# Designing a nanobody against plant SUMO

The target is small ubiquitin-related modifier (SUMO) from asterid plants, a protein that cells attach to other proteins to regulate them. The site considered here spans a β-strand and a neighbouring helix.

Target sequence: MDVCCLQDGNELFFRIRRSTQLKKLMGAYCDRQSMELNSVAFLFDGRRLRAEQTPHELEMEDGDEIDAMLHQTGGASA

The binder is a 120-residue nanobody, numbered sequentially along its chain rather than by an antibody scheme.

Starting sequence: QVQLVESGGGLVQPGGSLRLSCAASGFTLSNLVASWVRQAPGEGFEWVSSIDRRGGTEDGDSAKGRFTTSRDDAKNTLYLQMSNLQPEDTGVYYCATSEDEDILPLGASWGQGTQVTVSS

Folding the sequences together gives this model.
């Protein structure tokens, strides 16, 4: 199963099993983009994802896209 | 100096066969999940198949029934035997590895790939 995460028009592709918790995908995406996990909101079909959810629970199919958006537009101070 | 080198691609007629090789150096394949992926011109990456460290394989829809993935741990090399090739199989084939069998990043810093072209 392939899942795409987007930020600012950049596309990263990951193969993930339908039974794998999305925290692994979220972590892998943030590591590649040098971002903090808590600073990114992940959305599928307009709904915010939680780390414990799986592609199976969300009825995702191959090629489905997850949007990755900065949760805040402010700086990381304080 | 971690390196993956794909080879064995070429031009074949529809219905033909090819055997691709992926030689690993600087690390040991036997401890990893290894995969074949491909990229057709102007398209994203498509997962072809994977092999786990015990030799168990998992095939994508496009590979099922036509391609066989194997690994020779003594040679530290991954193989893809392709049969009954069709024009839609044309693309650059890459091998990839992962320590985590649940997630595989597609694309980026693997080898250069090996070109497979199926055309009459």
């Amino acid at each position: 199963m392939d899942v795409c995460c987007l930020q600012d028009g950049n596309e990263l592709f990951f193969r993930i099993r339908r039974s794998t918790q999305l925290k692994k995908l979220m972590g892998a995406y943030c590591d590649r983009q040098s971002m903090e996990l808590n600073s990114v909101a992940f959305l599928f079909d307009g709904r915010r994802l939680r780390a414990e959810q799986t592609p199976h629970e969300l009825e995702m199919e191959d090629g489905d896209e997850i949007d990755a958006m900065l949760h805040q537009t402010g700086g990381a101070s304080a | 100096q971690v390196q993956l080198v794909e080879s064995g691609g070429g031009l074949v007629q529809p219905g033909g066969s090819l055997r691709l090789s992926c030689a690993a150096s600087g690390f040991t394949l036997s401890n990893l999940v290894a995969s074949w992926v491909r990229q057709a011109p102007g398209e994203g990456f498509e997962w072809v198949s994977s092999i786990d460290r015990r030799g168990g394989t998992e095939d994508g829809d496009s590979a099922k029934g036509r391609f066989t993935t194997s690994r020779d741990d003594a040679k530290n090399t991954l193989y893809l035997q392709m049969s009954n090739l069709q024009p839609e199989d044309t693309g650059v084939y890459y091998c990839a590895t992962s320590e985590d069998e649940d997630i595989l990043p597609l694309g980026a810093s693997w080898g250069q790939g090996t070109q497979v072209t199926v055309s009459s």

Every structure and binding outcome here comes from computation, not experiment. Each mutant is compared with the parent, the best design so far. The first parent is the starting design, which has no reliably modelled position on the target.

## 1. L106K

Might the L106K mutant be expected to bind the target more poorly?

Result: Yes, poorer binding is expected. The mutation replaces a hydrophobic side chain in the binder's CDR3 loop with a positive one. Neither version docks reliably, so contacts cannot explain the drop. Leu106 stays.

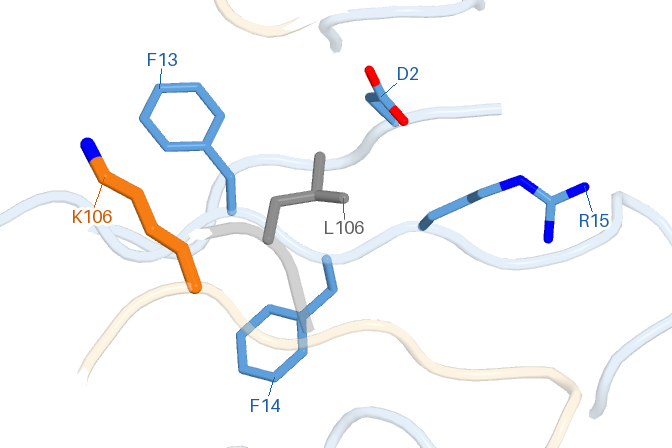
L106K near target Asp2, Phe13, Phe14 and Arg15, with the old side chain gray, the new one orange and target residues blue. Throughout, dashed lines are the polar contacts of just the one model drawn; the text follows the consensus of the predictions, so the two can differ.

## 2. E58I+D102T+L106V

How does predicted affinity change with E58I+D102T+L106V?

Result: Predicted affinity falls. The binder loses acids from CDR2 and CDR3, and residue 106 becomes shorter. The placement remains uncertain, and no single mutation can be blamed. The parent stands.

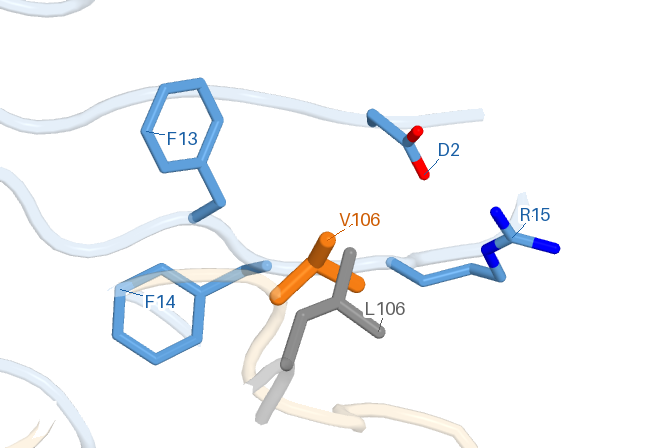
L106V near target Asp2, Phe13, Phe14 and Arg15.

## 3. I103L+L104I+A108Q

Is I103L+L104I+A108Q predicted to be affinity-enhancing, affinity-reducing or affinity-neutral?

Result: Affinity-enhancing, in the model. A defined complex appears, with all three CDR3 residues in contact. Leu103 nestles against target Phe14, Ile16, Lys24 and Leu25, a largely hydrophobic patch between strand and helix. Ile104 hydrogen-bonds to target Arg15, backbone to backbone, while Gln108 bonds to the backbone of Phe13 and rests against Arg32.

CDR3 appears to lie along the target's strand as if extending its sheet. The mutations share the credit, and this mutant becomes the parent.

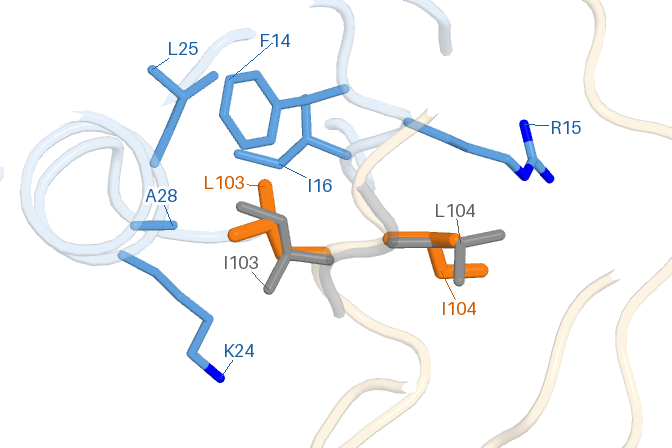
I103L and L104I with target Phe14, Arg15, Ile16, Lys24, Leu25 and Ala28.

## 4. G56R

Consider G56R. Is it predicted to raise, lower or preserve binding?

Result: It should preserve it. Neither glycine nor arginine at this CDR2 position makes lasting contact with the target, which probably explains why the added bulk and charge matter so little. The parent is unchanged.

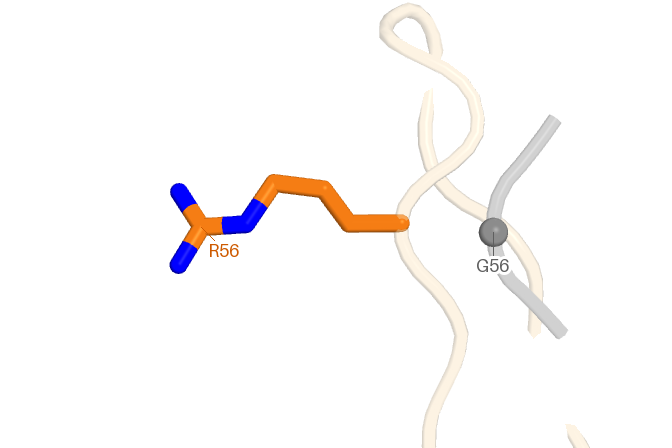
G56R, with no target residue near enough to draw.

## 5. I104L

Might the I104L mutant be expected to bind more poorly?

Result: Yes, weaker binding is predicted. The parent's Ile104 pairs its backbone with target Arg15, but restoring leucine leaves no dependable placement. Isoleucine branches at its β-carbon and favors extended strands, so it may hold CDR3 in shape for pairing. Ile104 is kept.

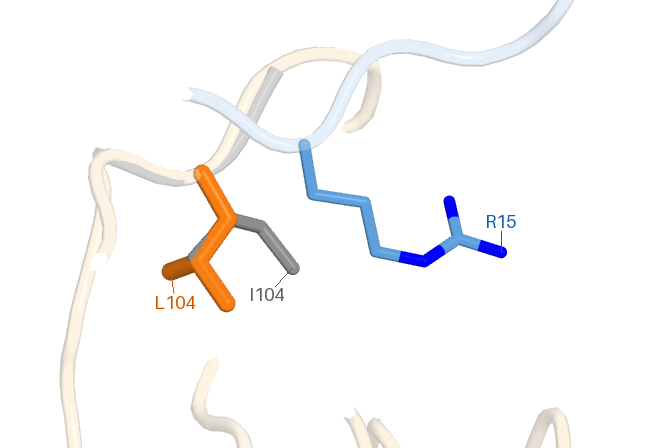
I104L beside target Arg15.

## 6. L106T

What happens to predicted affinity with L106T?

Result: It falls sharply. The binder's Leu106 hydrogen-bonds through its backbone to target Phe13 and lies against Phe13, Phe14 and Arg15. With threonine, the complex becomes uncertain. A shorter, partly polar side chain probably cannot cover this aromatic surface, even though it suits a strand. The mutation is dropped.

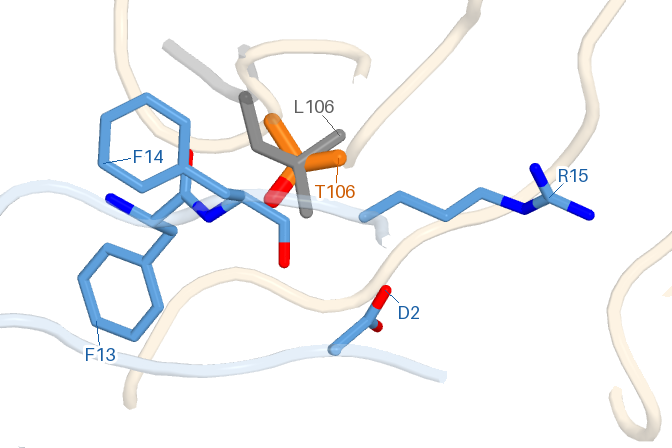
L106T with target Asp2, Phe13, Phe14 and Arg15.

## 7. G107T

Which prediction fits G107T: affinity-enhancing, affinity-reducing or affinity-neutral?

Result: Affinity-enhancing, as computed. Gly107 in CDR3 has no persistent contact, whereas threonine grazes target Phe13 and Arg32. The neighbouring Leu106 also gains contact with target Asp2. These additions are light, so part of the benefit may come from stiffening the loop by replacing a flexible glycine. Thr107 joins the parent.

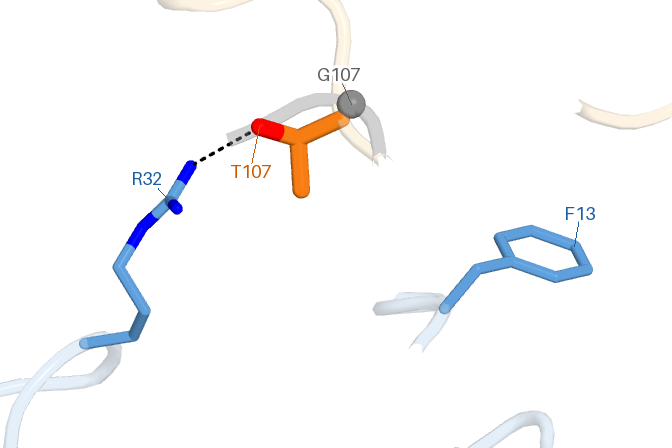
G107T with target Phe13 and Arg32.

## 8. R54Y+G56R+Q108P

Consider R54Y+G56R+Q108P. Should it raise, lower or preserve binding?

Result: It is predicted to raise it. CDR2 residues 54 and 56 stay out of regular contact before and after. In CDR3, Gln108 no longer holds the target in the parent, while Pro108 makes a backbone hydrogen bond to target Arg32. Thr107 now bonds to the backbone of target Phe13 through both its own backbone and its side chain, and framework Phe45 meets Phe13 too.

Proline may brace this end of the loop, but its effect is not isolated. All three mutations carry forward.

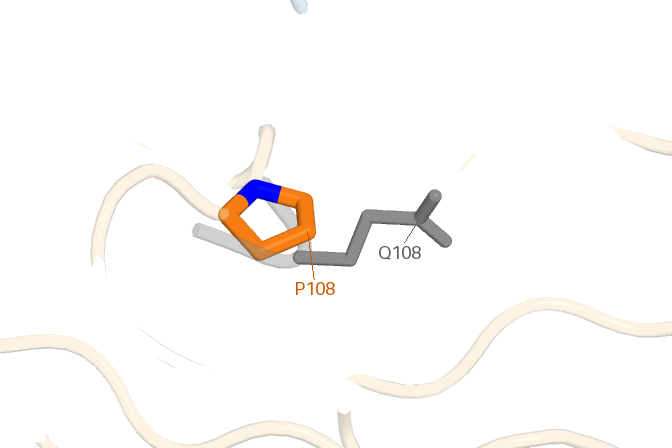
Q108P, with no target residue near enough to draw.

## 9. E58K+D100N+E101Y

Might E58K+D100N+E101Y be expected to bind more poorly?

Result: Yes, much poorer binding is expected. The binder's Glu58 forms salt bridges with target Arg15 and Arg17; lysine instead brings positive charge close to Arg17. Asp100 forms a salt bridge with target Lys24, which neutral Asn100 only brushes. Tyr101 loses the faint contact that Glu101 has with Arg17.

Stripping acids from a binder facing basic residues is the likely problem, though each mutation's share is unknown. The parent stands.

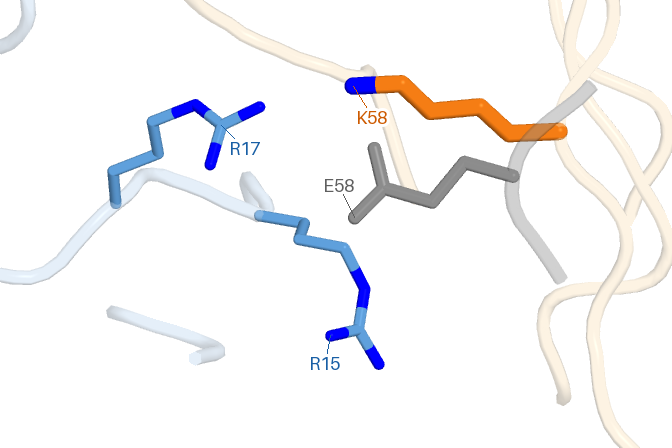
E58K with target Arg15 and Arg17.

## 10. L103F+P105Y+L106Y

How does predicted affinity respond to L103F+P105Y+L106Y?

Result: It drops steeply. In the parent's CDR3, Leu103 fills the patch between strand and helix, Pro105 leans on target Phe14, and Leu106 covers Phe13 through Arg15. With aromatic rings at all three positions, no clear docking remains. Their combined bulk may keep the backbones from pairing. None is retained.

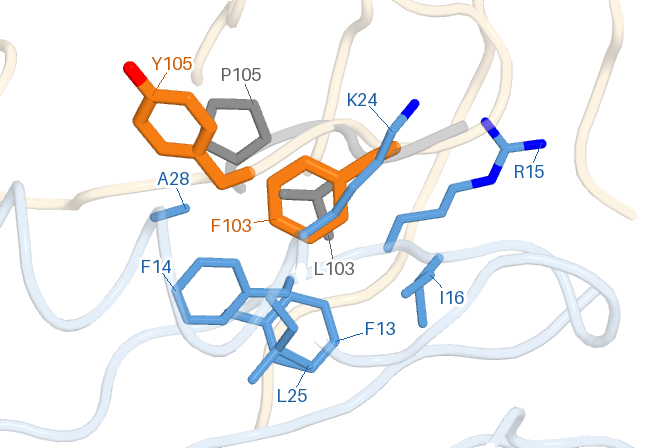
L103F and P105Y with target Phe13, Phe14, Ile16, Lys24, Leu25 and Ala28.

## 11. E101Y

Is E101Y alone predicted to be affinity-enhancing, affinity-reducing or affinity-neutral?

Result: Affinity-neutral, by prediction. Either side chain at this CDR3 position only skims target Arg17. The binder's Glu58 loses its salt bridge to Arg15, without an evident net cost. This suggests that the damage in mutant 9 comes mainly from E58K, D100N or both. The parent keeps Glu101.

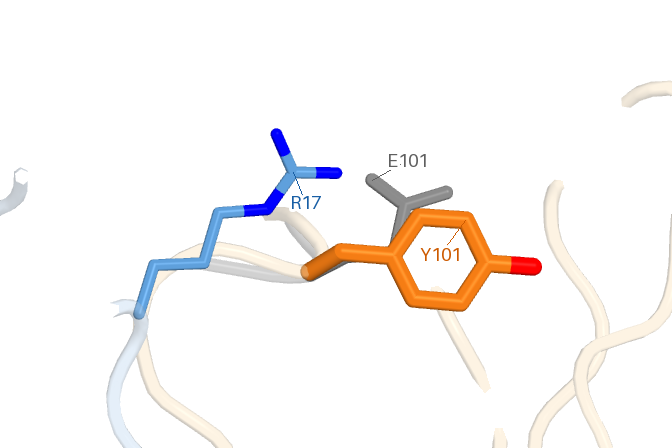
E101Y beside target Arg17.

## 12. E58D+D102E+L106G

Consider E58D+D102E+L106G. Is it expected to raise, lower or preserve binding?

Result: It should lower it greatly. The binder's Asp102 pairs its backbone with target Arg17, sits against Arg17 and Thr20, and forms a salt bridge with Lys24. The mutant lengthens this acid, shortens the one at 58 that reaches Arg15 and Arg17, and removes the Leu106 side chain.

Charge is conserved, yet the model no longer settles on a complex. Altered reach, lost hydrophobic contact or both could be responsible. The parent stays.

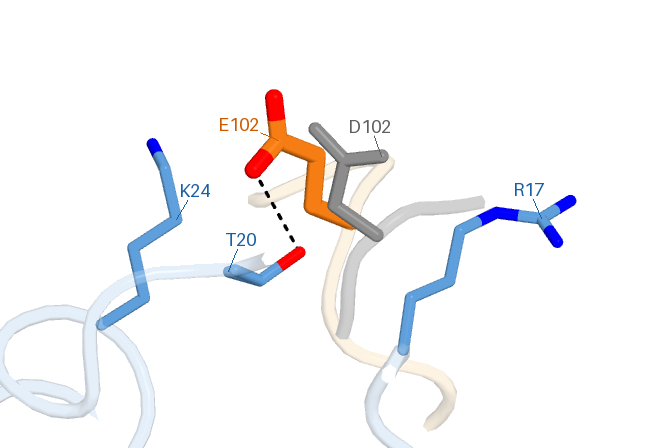
D102E with target Arg17, Thr20 and Lys24.

## 13. L106S

Might the L106S mutant be expected to bind more poorly?

Result: Yes, far poorer binding is predicted. As with threonine, the binder loses its defined placement. Serine could in principle make the same backbone bond to target Phe13, so the loss points to leucine's side chain and its fit against Phe13, Phe14 and Arg15. Leu106 remains.

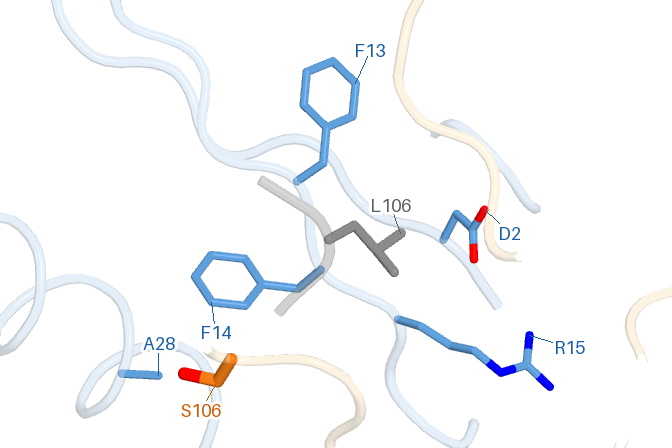
L106S laid onto the parent's pose, with target Asp2, Phe13, Phe14, Arg15 and Ala28.

## 14. P105I

What change in predicted affinity follows from P105I?

Result: Predicted affinity rises. Both proline and isoleucine at this CDR3 position lie against target Phe14, and the binder's Thr107 actually loses its backbone-to-backbone bond with Phe13, so the contacts do not explain the gain. Isoleucine may fit the ring better or suit an extended strand better than proline. This mutant becomes the parent.

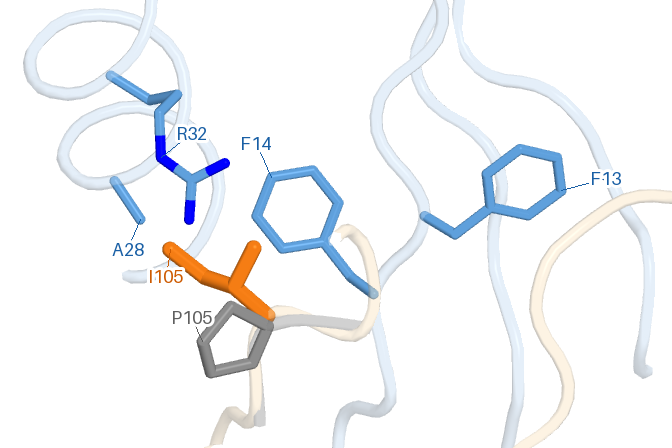
P105I with target Phe13, Phe14, Ala28 and Arg32.

## 15. L106E

Which prediction fits L106E: affinity-enhancing, affinity-reducing or affinity-neutral?

Result: Strongly affinity-reducing, as modelled. The binder's Glu106 lies against target Arg32 and forms a salt bridge with it, while framework Trp47 meets Phe13, suggesting a shifted binder. Leucine's backbone bond to Phe13 and its contacts along the strand are gone. The new charge pair apparently cannot make up for them, and the mutation is discarded.

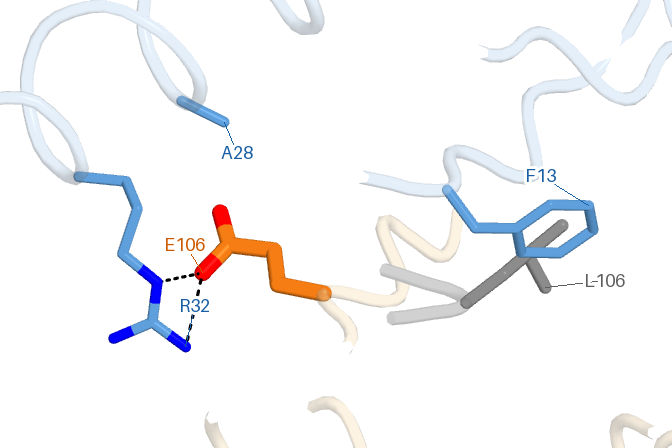
L106E with the parent laid onto the new pose, showing target Phe13, Ala28 and Arg32.

## 16. I104Y

Consider I104Y. Is it predicted to raise, lower or preserve binding?

Result: It should lower it substantially. Like isoleucine, the binder's Tyr104 pairs its backbone with target Arg15 and rests against that residue, and Asp100 even gains packing with target Lys24. The contacts therefore do not account for the loss. Since leucine also fares worse here, isoleucine's compact, β-branched shape may be what matters. Ile104 stays.

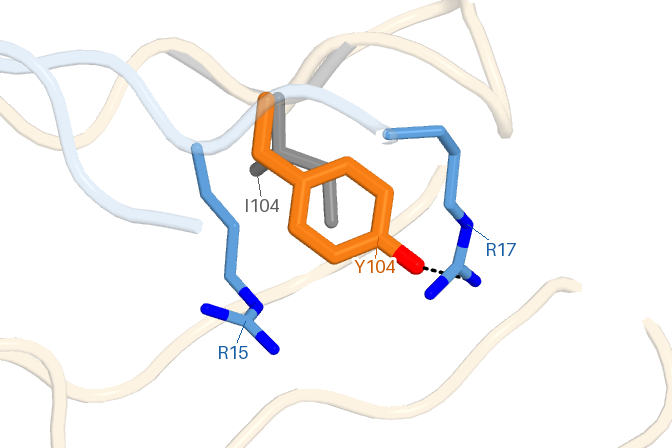
I104Y with target Arg15 and Arg17.

## 17. D100W+D102Q+P108E

Might D100W+D102Q+P108E be expected to bind more poorly?

Result: Yes, the expected loss is large. The mutant removes both CDR3 acids that form salt bridges with target Lys24 and replaces Pro108, which now only grazes Arg32. No trustworthy placement survives. Losing the charge pairing is a plausible cause, but tryptophan's bulk or a looser loop could contribute. The parent stands.

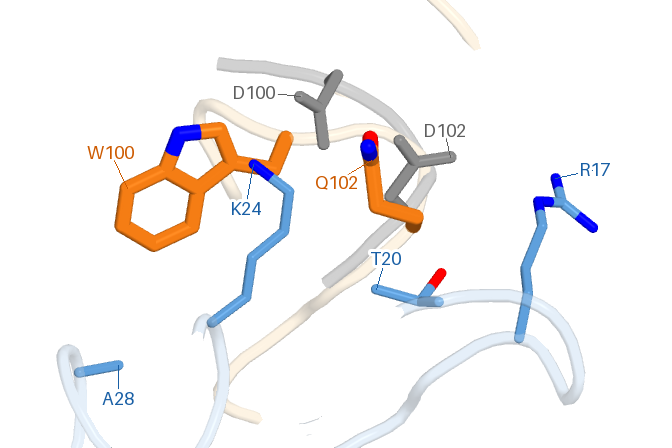
D100W and D102Q with target Arg17, Thr20, Lys24 and Ala28.

## 18. L32Y

How does predicted affinity change with L32Y?

Result: Predicted affinity holds steady. The binder's residue 32 lies in CDR1 and has no sustained contact with the target as leucine or tyrosine, so the ring seems to have nothing to engage. The mutation is not adopted.

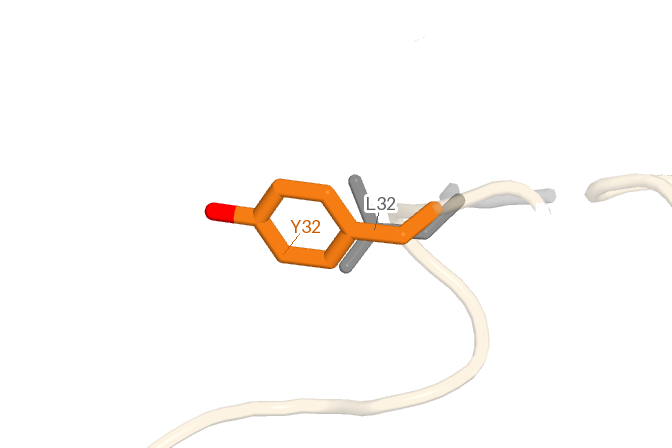
L32Y, with no target residue near enough to draw.

## 19. L103Y

Is L103Y predicted to be affinity-enhancing, affinity-reducing or affinity-neutral?

Result: Markedly affinity-reducing, in the prediction. The binder's Tyr103 keeps contact with target Ile16 and Lys24 and reaches Ala28, but loses Phe14 and Leu25. The ring seems too large to sit where leucine does, consistent with the decline of mutant 10, which carries phenylalanine here. Leu103 is kept.

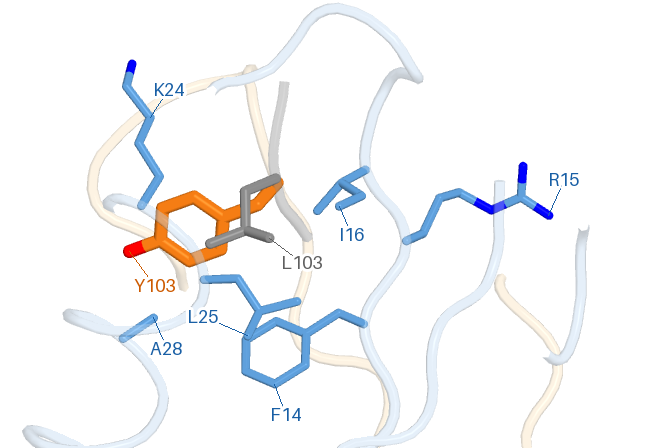
L103Y with target Phe14, Arg15, Ile16, Lys24, Leu25 and Ala28.

## What this target wants from a binder

The best design is mutant 14, which carries R54Y+G56R+I103L+L104I+P105I+G107T+Q108P in effect, with the starting Ala108 ending as proline by way of glutamine. It has a confidently modelled interface and is predicted to bind far better than the starting design.

Final sequence: QVQLVESGGGLVQPGGSLRLSCAASGFTLSNLVASWVRQAPGEGFEWVSSIDRYGRTEDGDSAKGRFTTSRDDAKNTLYLQMSNLQPEDTGVYYCATSEDEDLIILTPSWGQGTQVTVSS

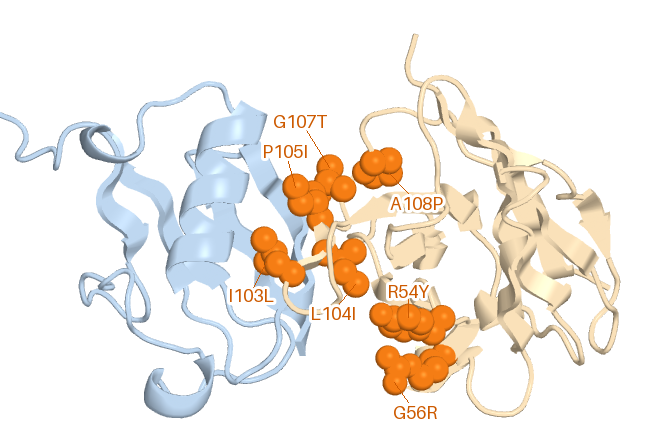
The final complex, with the target pale blue, the binder pale orange and side chains that differ from the start as orange spheres.

The predictions favor a CDR3 that runs along the target's strand, with binder residues 102, 104 and 106 pairing backbones with target Arg17, Arg15 and Phe13. Its core is aliphatic: Leu103 between strand and helix, Ile104 against Arg15, Ile105 on Phe14, and Leu106 across Phe13 to Arg15. Thr107 touches target Leu12 and hydrogen-bonds to Phe13 and Arg32, while framework Phe45 and Trp47 rest on Phe13 and Arg15.

Around that core, the models favor acids facing the target's basic residues: Glu58 toward Arg15 and Arg17, and Asp100 and Asp102 toward Lys24, although these are only tested in combinations. Binder positions 32, 56 and 101 tolerate the substitutions tried.

The predictions argue against aromatic rings at 103 or 104, leucine at 104, small, polar or charged residues at 106, and stripping away the acids that form salt bridges.